Q: The target is a 4Fe-4S ferredoxin-type domain-containing protein, with this sequence: MKYPVINEEWCKGCGICVAVCPKQVLRVSPTKINKRGLNVAEAQAPEKCIGCRLCETVCPDFAITIVEG

The starting binder is a nanobody, numbered sequentially along its chain: QVQLVESGGGLVQPGGSLRLSCVASGFNYGLITEIHNGWFRQAPGKEREGLSRIDDDEYGETSYSDSVKGRFTISRDNAKNTVYLQMNSLKPEDTAVYYCARKVRYPGGPYLYAYWGQGTQVTVSS

Predicted complex (target, then binder):
Amino acid sequence: MKYPVINEEWCKGCGICVAVCPKQVLRVSPTKINKRGLNVAEAQAPEKCIGCRLCETVCPDFAITIVEG
Amino acid sequence: QVQLVESGGGLVQPGGSLRLSCVASGFNYGLITEIHNGWFRQAPGKEREGLSRIDDDEYGETSYSDSVKGRFTISRDNAKNTVYLQMNSLKPEDTAVYYCARKVRYPGGPYLYAYWGQGTQVTVSS
């Protein structure tokens, strides 16, 4: 099963990954804040991931990796 | 054609140092509005791990994974179209294939395009 894992310290919360995900796997978290004070992306529905890697490709911060669990 | 080529890998003893280079060619910088560079590694049987990243702007913001922070330093030389990874205090656990990556943004859209090098082997062994 493939799903996104987010490096919260690298993420700047830009939301591009949320916009490109065809299965609405991701969101910018309303509650998770990193050490920079930024709301970060999180996997709200990792079970819906189809492994397309669009989120991984578009992240400018290199903060998202698709892993196989 | 767009290309990233890593070099500088090899065999080194624990405690040693290596400097990896990533030479970029074929990019049309007149069309690119953002450039982001990073280093990754992958050991056999493990997931690819992000090590460091650097932005290509006047601030040059960097980030490091906890596994390499304090030992590895990312830098760039835009005159040579090269990104470096200085690796100090190497450990056997650092043995992996090291890859550079670049993501670029063009005008008119929110999406980035990603490019990867072929990788260079680093082996840390007594």

A: Every structure and every effect on binding here comes from computed models of the complex, with nothing measured.

Q: I'm deciding whether to order the H36K variant. Does it bind better or worse than the starting design?

A: Worse; predicted binding drops. The binder's H36, in CDR1, hydrogen-bonds to the backbone of target P60 and rests against that proline and target F62. With lysine, the model finds no reliable binding arrangement. A flexible, charged chain may be a poor substitute for a compact ring beside these nonpolar residues.

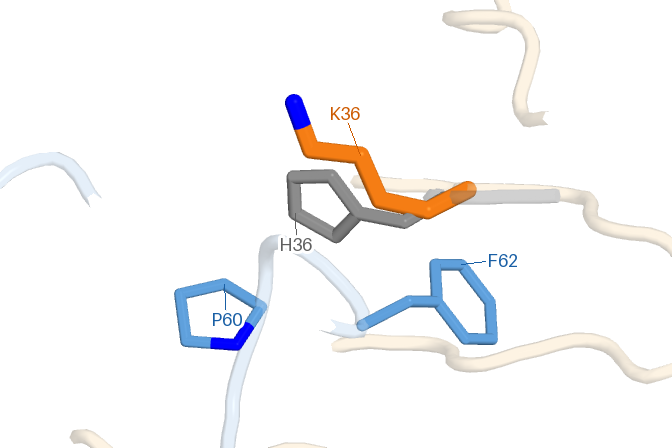
Close-up of H36K with target P60 and F62, showing the old side chain in gray, the new one in orange and the target's residues in blue. Throughout, dashed lines are the polar contacts of just the one model drawn; only those that persist from model to model count as bonds in the text.

Q: How would you rate G38Y: helps, hurts or neutral?

A: It hurts, by prediction. The binder's G38, in CDR1, only grazes target F62. The tyrosine variant cannot be placed with confidence, so its contacts are unknown, but there may be too little room for a large ring.

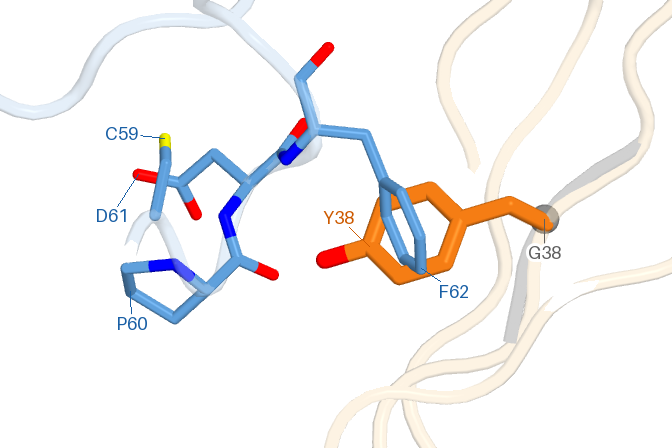
G38Y laid onto the earlier design's pose, with target C59, P60, D61 and F62.

Q: Does A101W favour binding or disfavour it?

A: It disfavours binding in the model. The binder's A101, in CDR3, sets its methyl group against target F62. Tryptophan leaves no dependable pose, perhaps because its bulk takes up the space that F62 needs.

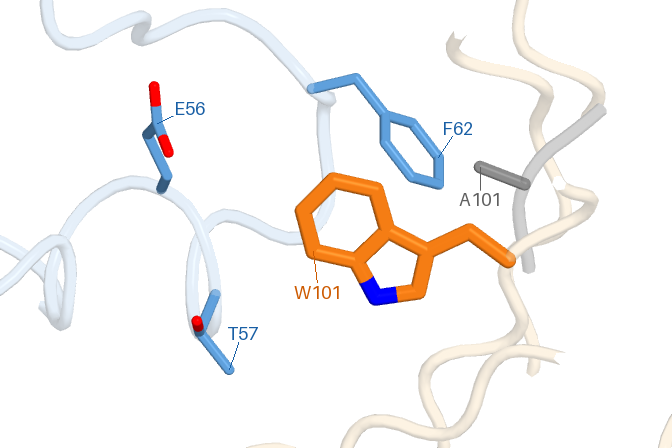
A101W with target E56, T57 and F62.

Q: Does combining G38Y with A114S hurt binding?

A: Yes, it is predicted to. The binder's G38 lightly touches target F62, and its A114, in CDR3, brushes target T57. After the mutations the complex is uncertain. G38Y is already unfavourable alone, so serine evidently fails to rescue it, though its own effect is unknown.

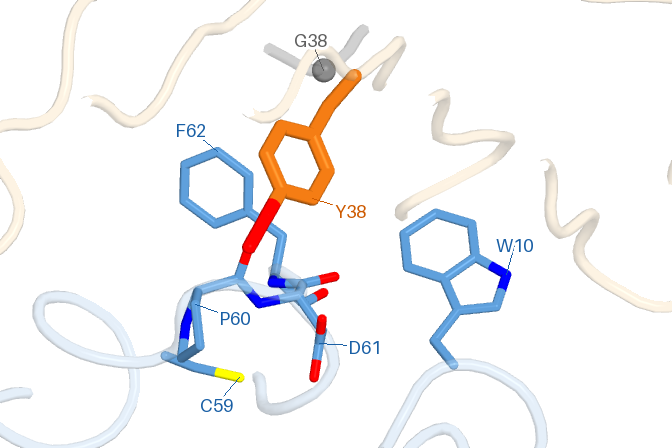
G38Y with target W10, C59, P60, D61 and F62.

Q: Would K103S bind better or worse than the best design so far?

A: Worse, the prediction says. The binder's K103, in CDR3, hydrogen-bonds to the backbone of target E56 and C59 while lying against target F62. Lysine suits such a site, with an amine for backbone carbonyls and a hydrocarbon stem for the ring. Serine is probably too short for these jobs, and the variant has no trustworthy pose.

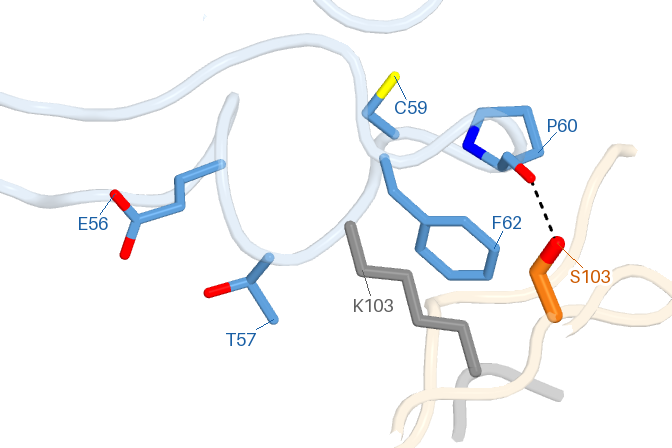
K103S with target E56, T57, C59, P60 and F62.

Q: Rate G38I together with R53Y: helps, hurts or neutral?

A: The pair hurts predicted binding, so the starting design stays. The binder's R53, in CDR2, leans on target W10 and D61, although its charge is near the target's positive K12 and R36. Tyrosine removes that charge, while isoleucine adds bulk near target F62. No clear pose results, and neither mutation can be blamed separately.

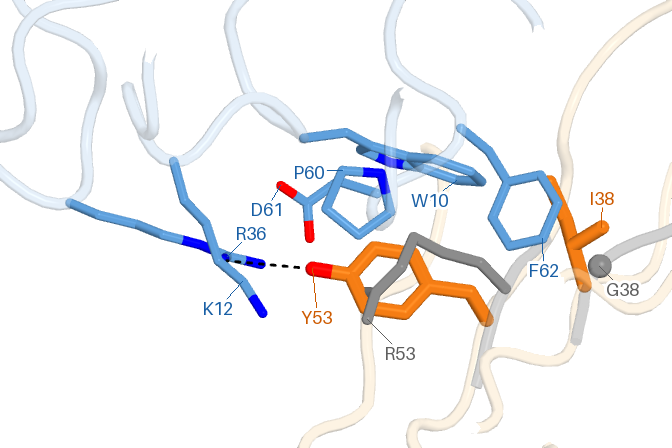
R53Y and G38I with target W10, K12, R36, P60, D61 and F62.

Q: Is the binder mutation E61D favourable or unfavourable?

A: Strongly favourable in the prediction, and it becomes the best design so far. This CDR2 residue forms salt bridges with target K12 and R36 both before and after. Elsewhere, the binder's framework Y64 gains a backbone hydrogen bond to target W10, and binder R48 is no longer close to the like charge of target R53.

There are apparent costs: binder H36 loses its packing with target F62, binder E47 leaves target V67, and binder D55 comes near the target's own negative D61. The shorter aspartate may keep the charge pairing while letting the binder settle into a better overall position.

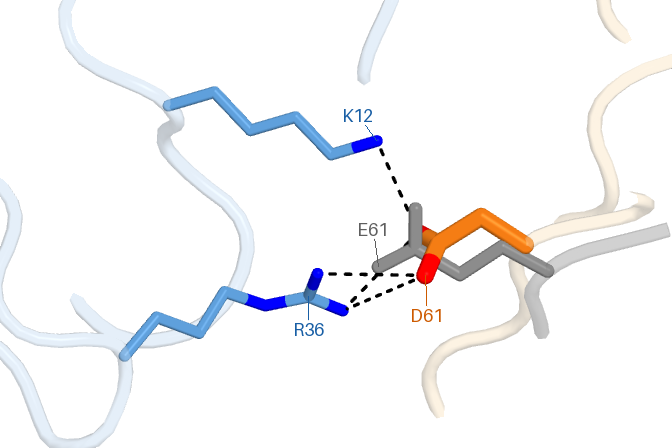
E61D with target K12 and R36.

Q: Does adding Y113D to that design hurt binding?

A: No, it is predicted to help, and it is carried forward with E61D. Neither tyrosine nor aspartate at this CDR3 position keeps steady contact with the target, so the contacts do not explain the gain.

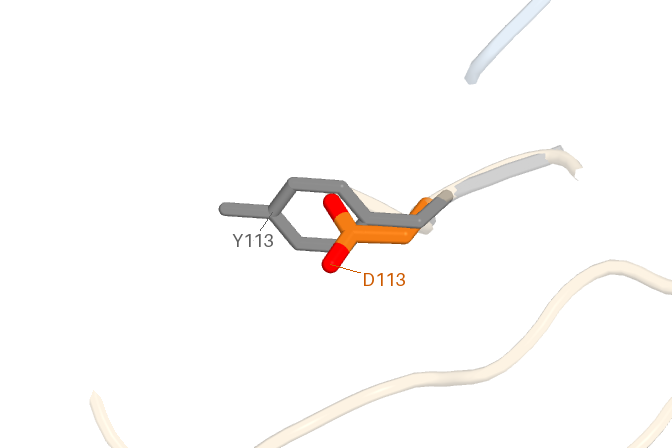
Y113D, with no target residue near enough to be drawn.

Q: If I order K103Q next, should I expect better or worse binding?

A: Expect far worse. In the best design so far, binder K103 hydrogen-bonds to the backbone of target E56, T57 and C59, and lies along T57 and F62. With glutamine, the model cannot settle on a complex. Glutamine can donate hydrogen bonds but is shorter and neutral, which suggests that reach or charge matters here.

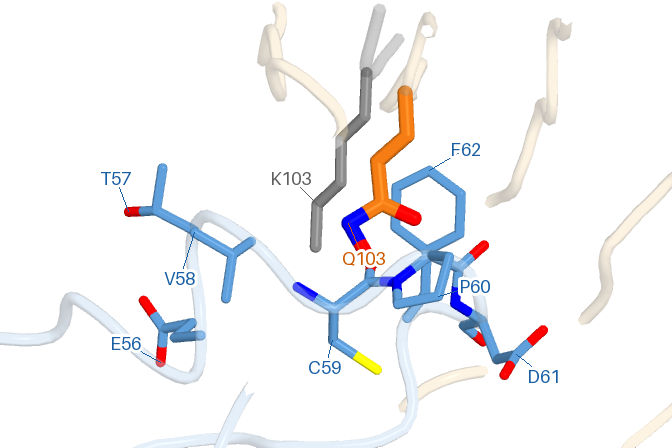
K103Q with target residues E56 through F62.

Q: What is the rating for H36Y: helps, hurts or neutral?

A: It hurts in the model. Tyrosine keeps the contact with target P60 and adds one with F62, but gives up histidine's hydrogen bond to the P60 backbone. The salt bridge from binder R48 to target E56 also goes. The extra packing apparently does not repay these polar losses.

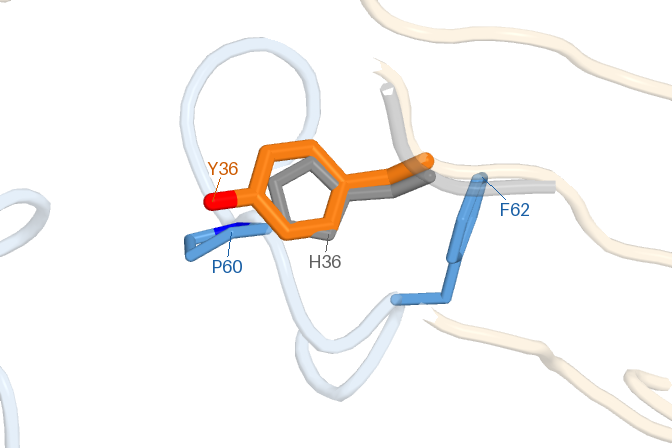
H36Y with target P60 and F62.

Q: Does K103V work for binding or against it?

A: Heavily against it, as computed. Valine sits against target P60 and F62 but cannot make lysine's hydrogen bonds to the target backbone. Binder S63 also loses its hydrogen bond to target R36, as does binder Y64 to target W10. New contacts appear, from binder H36 to target F62, binder E47 to the target E68 backbone, and binder L112 to target I16. They seem unable to replace lysine's anchoring.

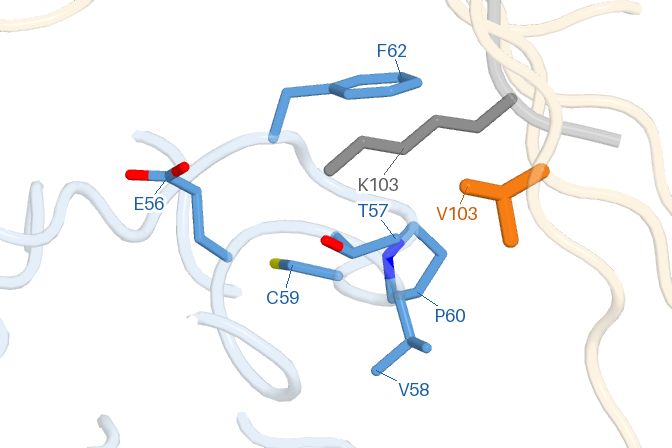
K103V with target E56, T57, V58, C59, P60 and F62.

Q: Do T33V and P107K together hurt binding?

A: No, they improve predicted binding, and both join the best design so far. Binder positions 33, in CDR1, and 107, in CDR3, have no lasting target contact before or after, and binder K103 actually loses its hydrogen bond to the target T57 backbone. The contacts leave the gain unexplained, and neither mutation can take the credit alone.

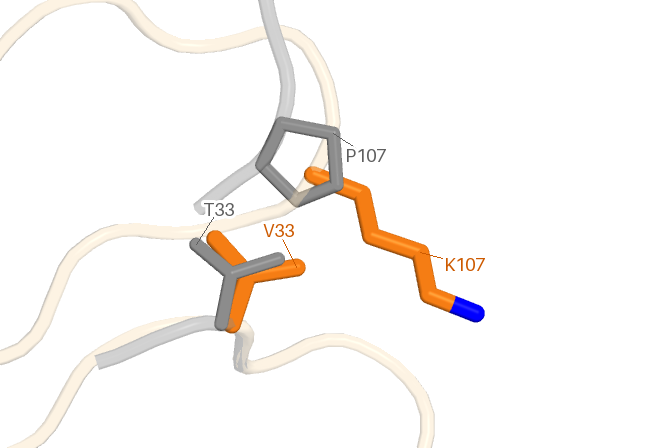
T33V and P107K, with no target residue near enough to be drawn.

Q: I'm considering L112R. Is it better or worse than the best design so far?

A: Worse; modelled binding falls. The binder's L112, in CDR3, nestles against target V58 and P60. Arginine keeps those contacts and adds a hydrogen bond to the V58 backbone, while binder R53 gains a salt bridge to target D61. Those additions do not account for a drop, but the cost of partly burying a charge on a nonpolar patch might.

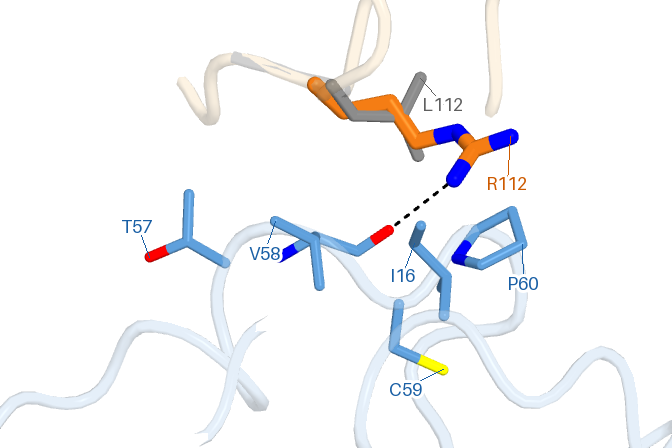
L112R with target I16, T57, V58, C59 and P60.

Q: Does N37I count as helpful, harmful or neutral?

A: Very harmful, by prediction. This CDR1 residue only skims target F62, whether asparagine or isoleucine. Yet binder D61 loses its salt bridges to target K12 and R36, and binder Y64 loses its bond to target W10, although binder R53 gains a salt bridge to target D61. Asparagine may support the local shape that positions CDR2.

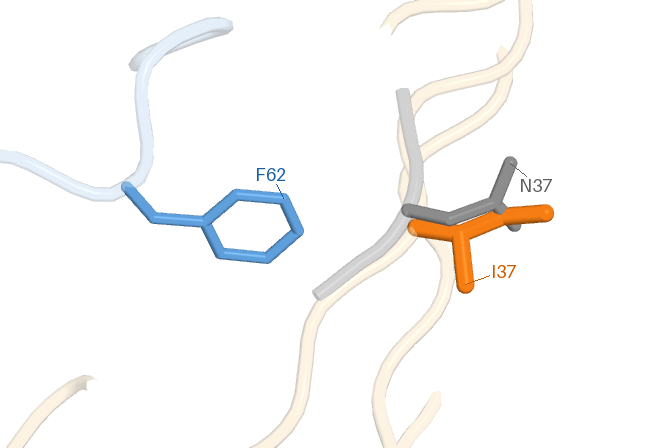
N37I with target F62.

Q: Does K103R combined with L112F favour binding or disfavour it?

A: It sharply disfavours predicted binding. Arginine keeps the backbone hydrogen bonds to target E56 and C59, adds one to T57, and rests on P60 and F62. Phenylalanine retains target V58 and P60 and also reaches I16. However, binder Y64 loses its bond to target W10, and binder Y111 comes off target V58. The larger side chains may disturb the wider fit, though their effects cannot be separated.

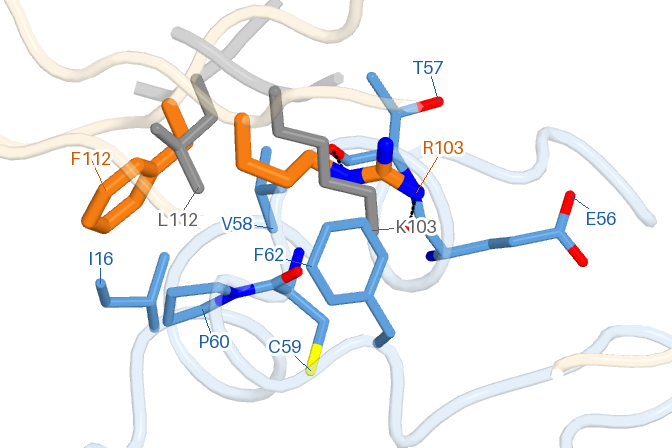
K103R and L112F with target I16, E56 through P60, and F62.

Q: With T33V and P107K now in place, does H36Y hurt binding?

A: Yes, predicted binding drops again. Histidine already contacts target P60 and F62 in this design, and tyrosine does the same without the hydrogen bond to the P60 backbone. Binder Y64 also loses its bond to target W10. Seeing this outcome in both backgrounds supports the idea that histidine's hydrogen bond matters.

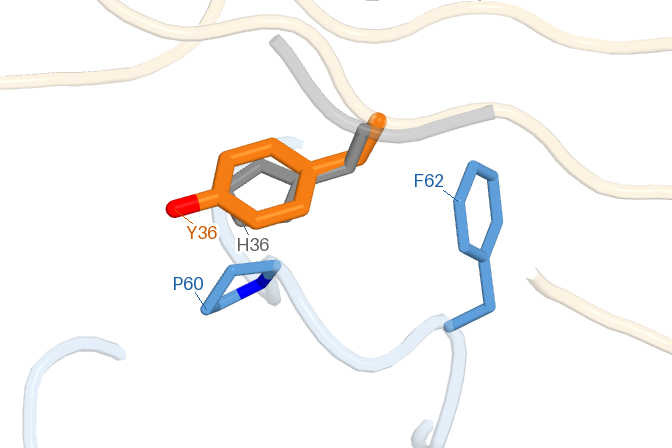
H36Y beside target P60 and F62.

Q: Would an A114N variant bind better or worse?

A: Worse, according to the model. Alanine scarcely meets target T57, whereas asparagine presses against it and hydrogen-bonds to its backbone. Binder K103 regains its own bond to that backbone, but its packing shifts from target T57 to C59. Asparagine may be nudging the lysine out of place, though the contacts give no clear explanation.

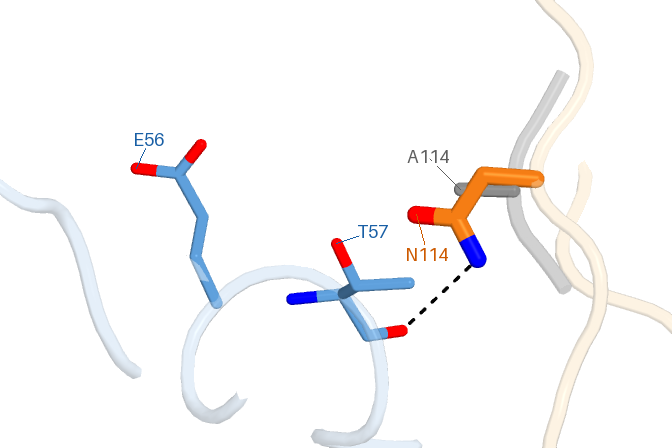
A114N with target E56 and T57.

Q: Which design comes out best overall?

A: The one carrying T33V, E61D, P107K and Y113D. It is predicted to bind far better than the start, and its interface is modelled with confidence.

Its sequence is: QVQLVESGGGLVQPGGSLRLSCVASGFNYGLIVEIHNGWFRQAPGKEREGLSRIDDDEYGDTSYSDSVKGRFTISRDNAKNTVYLQMNSLKPEDTAVYYCARKVRYKGGPYLDAYWGQGTQVTVSS

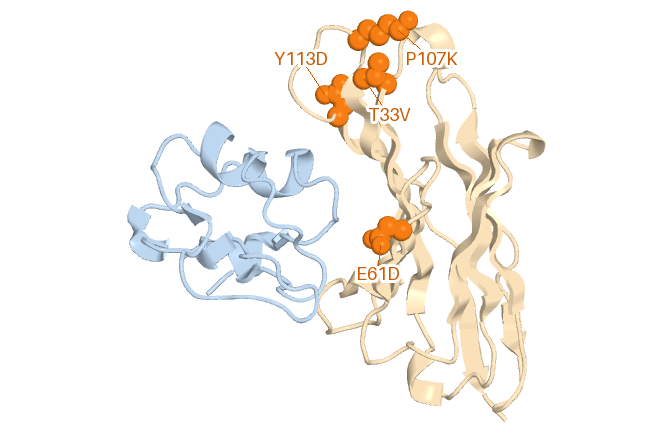
The whole final complex, with the target in pale blue, the binder in pale orange and the side chains that differ from the start as orange spheres.

Q: What does this target want from a binder?

A: The predictions favour a close fit around target F62, supplied by binder H36, F40, R53, A101 and K103. They prefer histidine at binder position 36 and lysine at 103, each combining packing with hydrogen bonding to the target backbone. Nearby, binder Y111 and L112 cover the target's nonpolar I16, V20, V58 and P60, with leucine preferred over arginine at 112.

Target K12 and R36 are met by the binder's acidic D55 and D61, and aspartate is strongly preferred to glutamate at 61. Binder S63 and Y64 engage target W10, and several poorer variants lose the Y64 backbone bond. Positions without steady target contact can matter too, as Y113D and the T33V and P107K pair show.

The predictions argue against bulky residues at binder positions 38 and 101, isoleucine at 37 and asparagine at 114. They also discourage judging a mutation by its new contacts alone, since several variants gain packing or hydrogen bonds and are still expected to bind worse.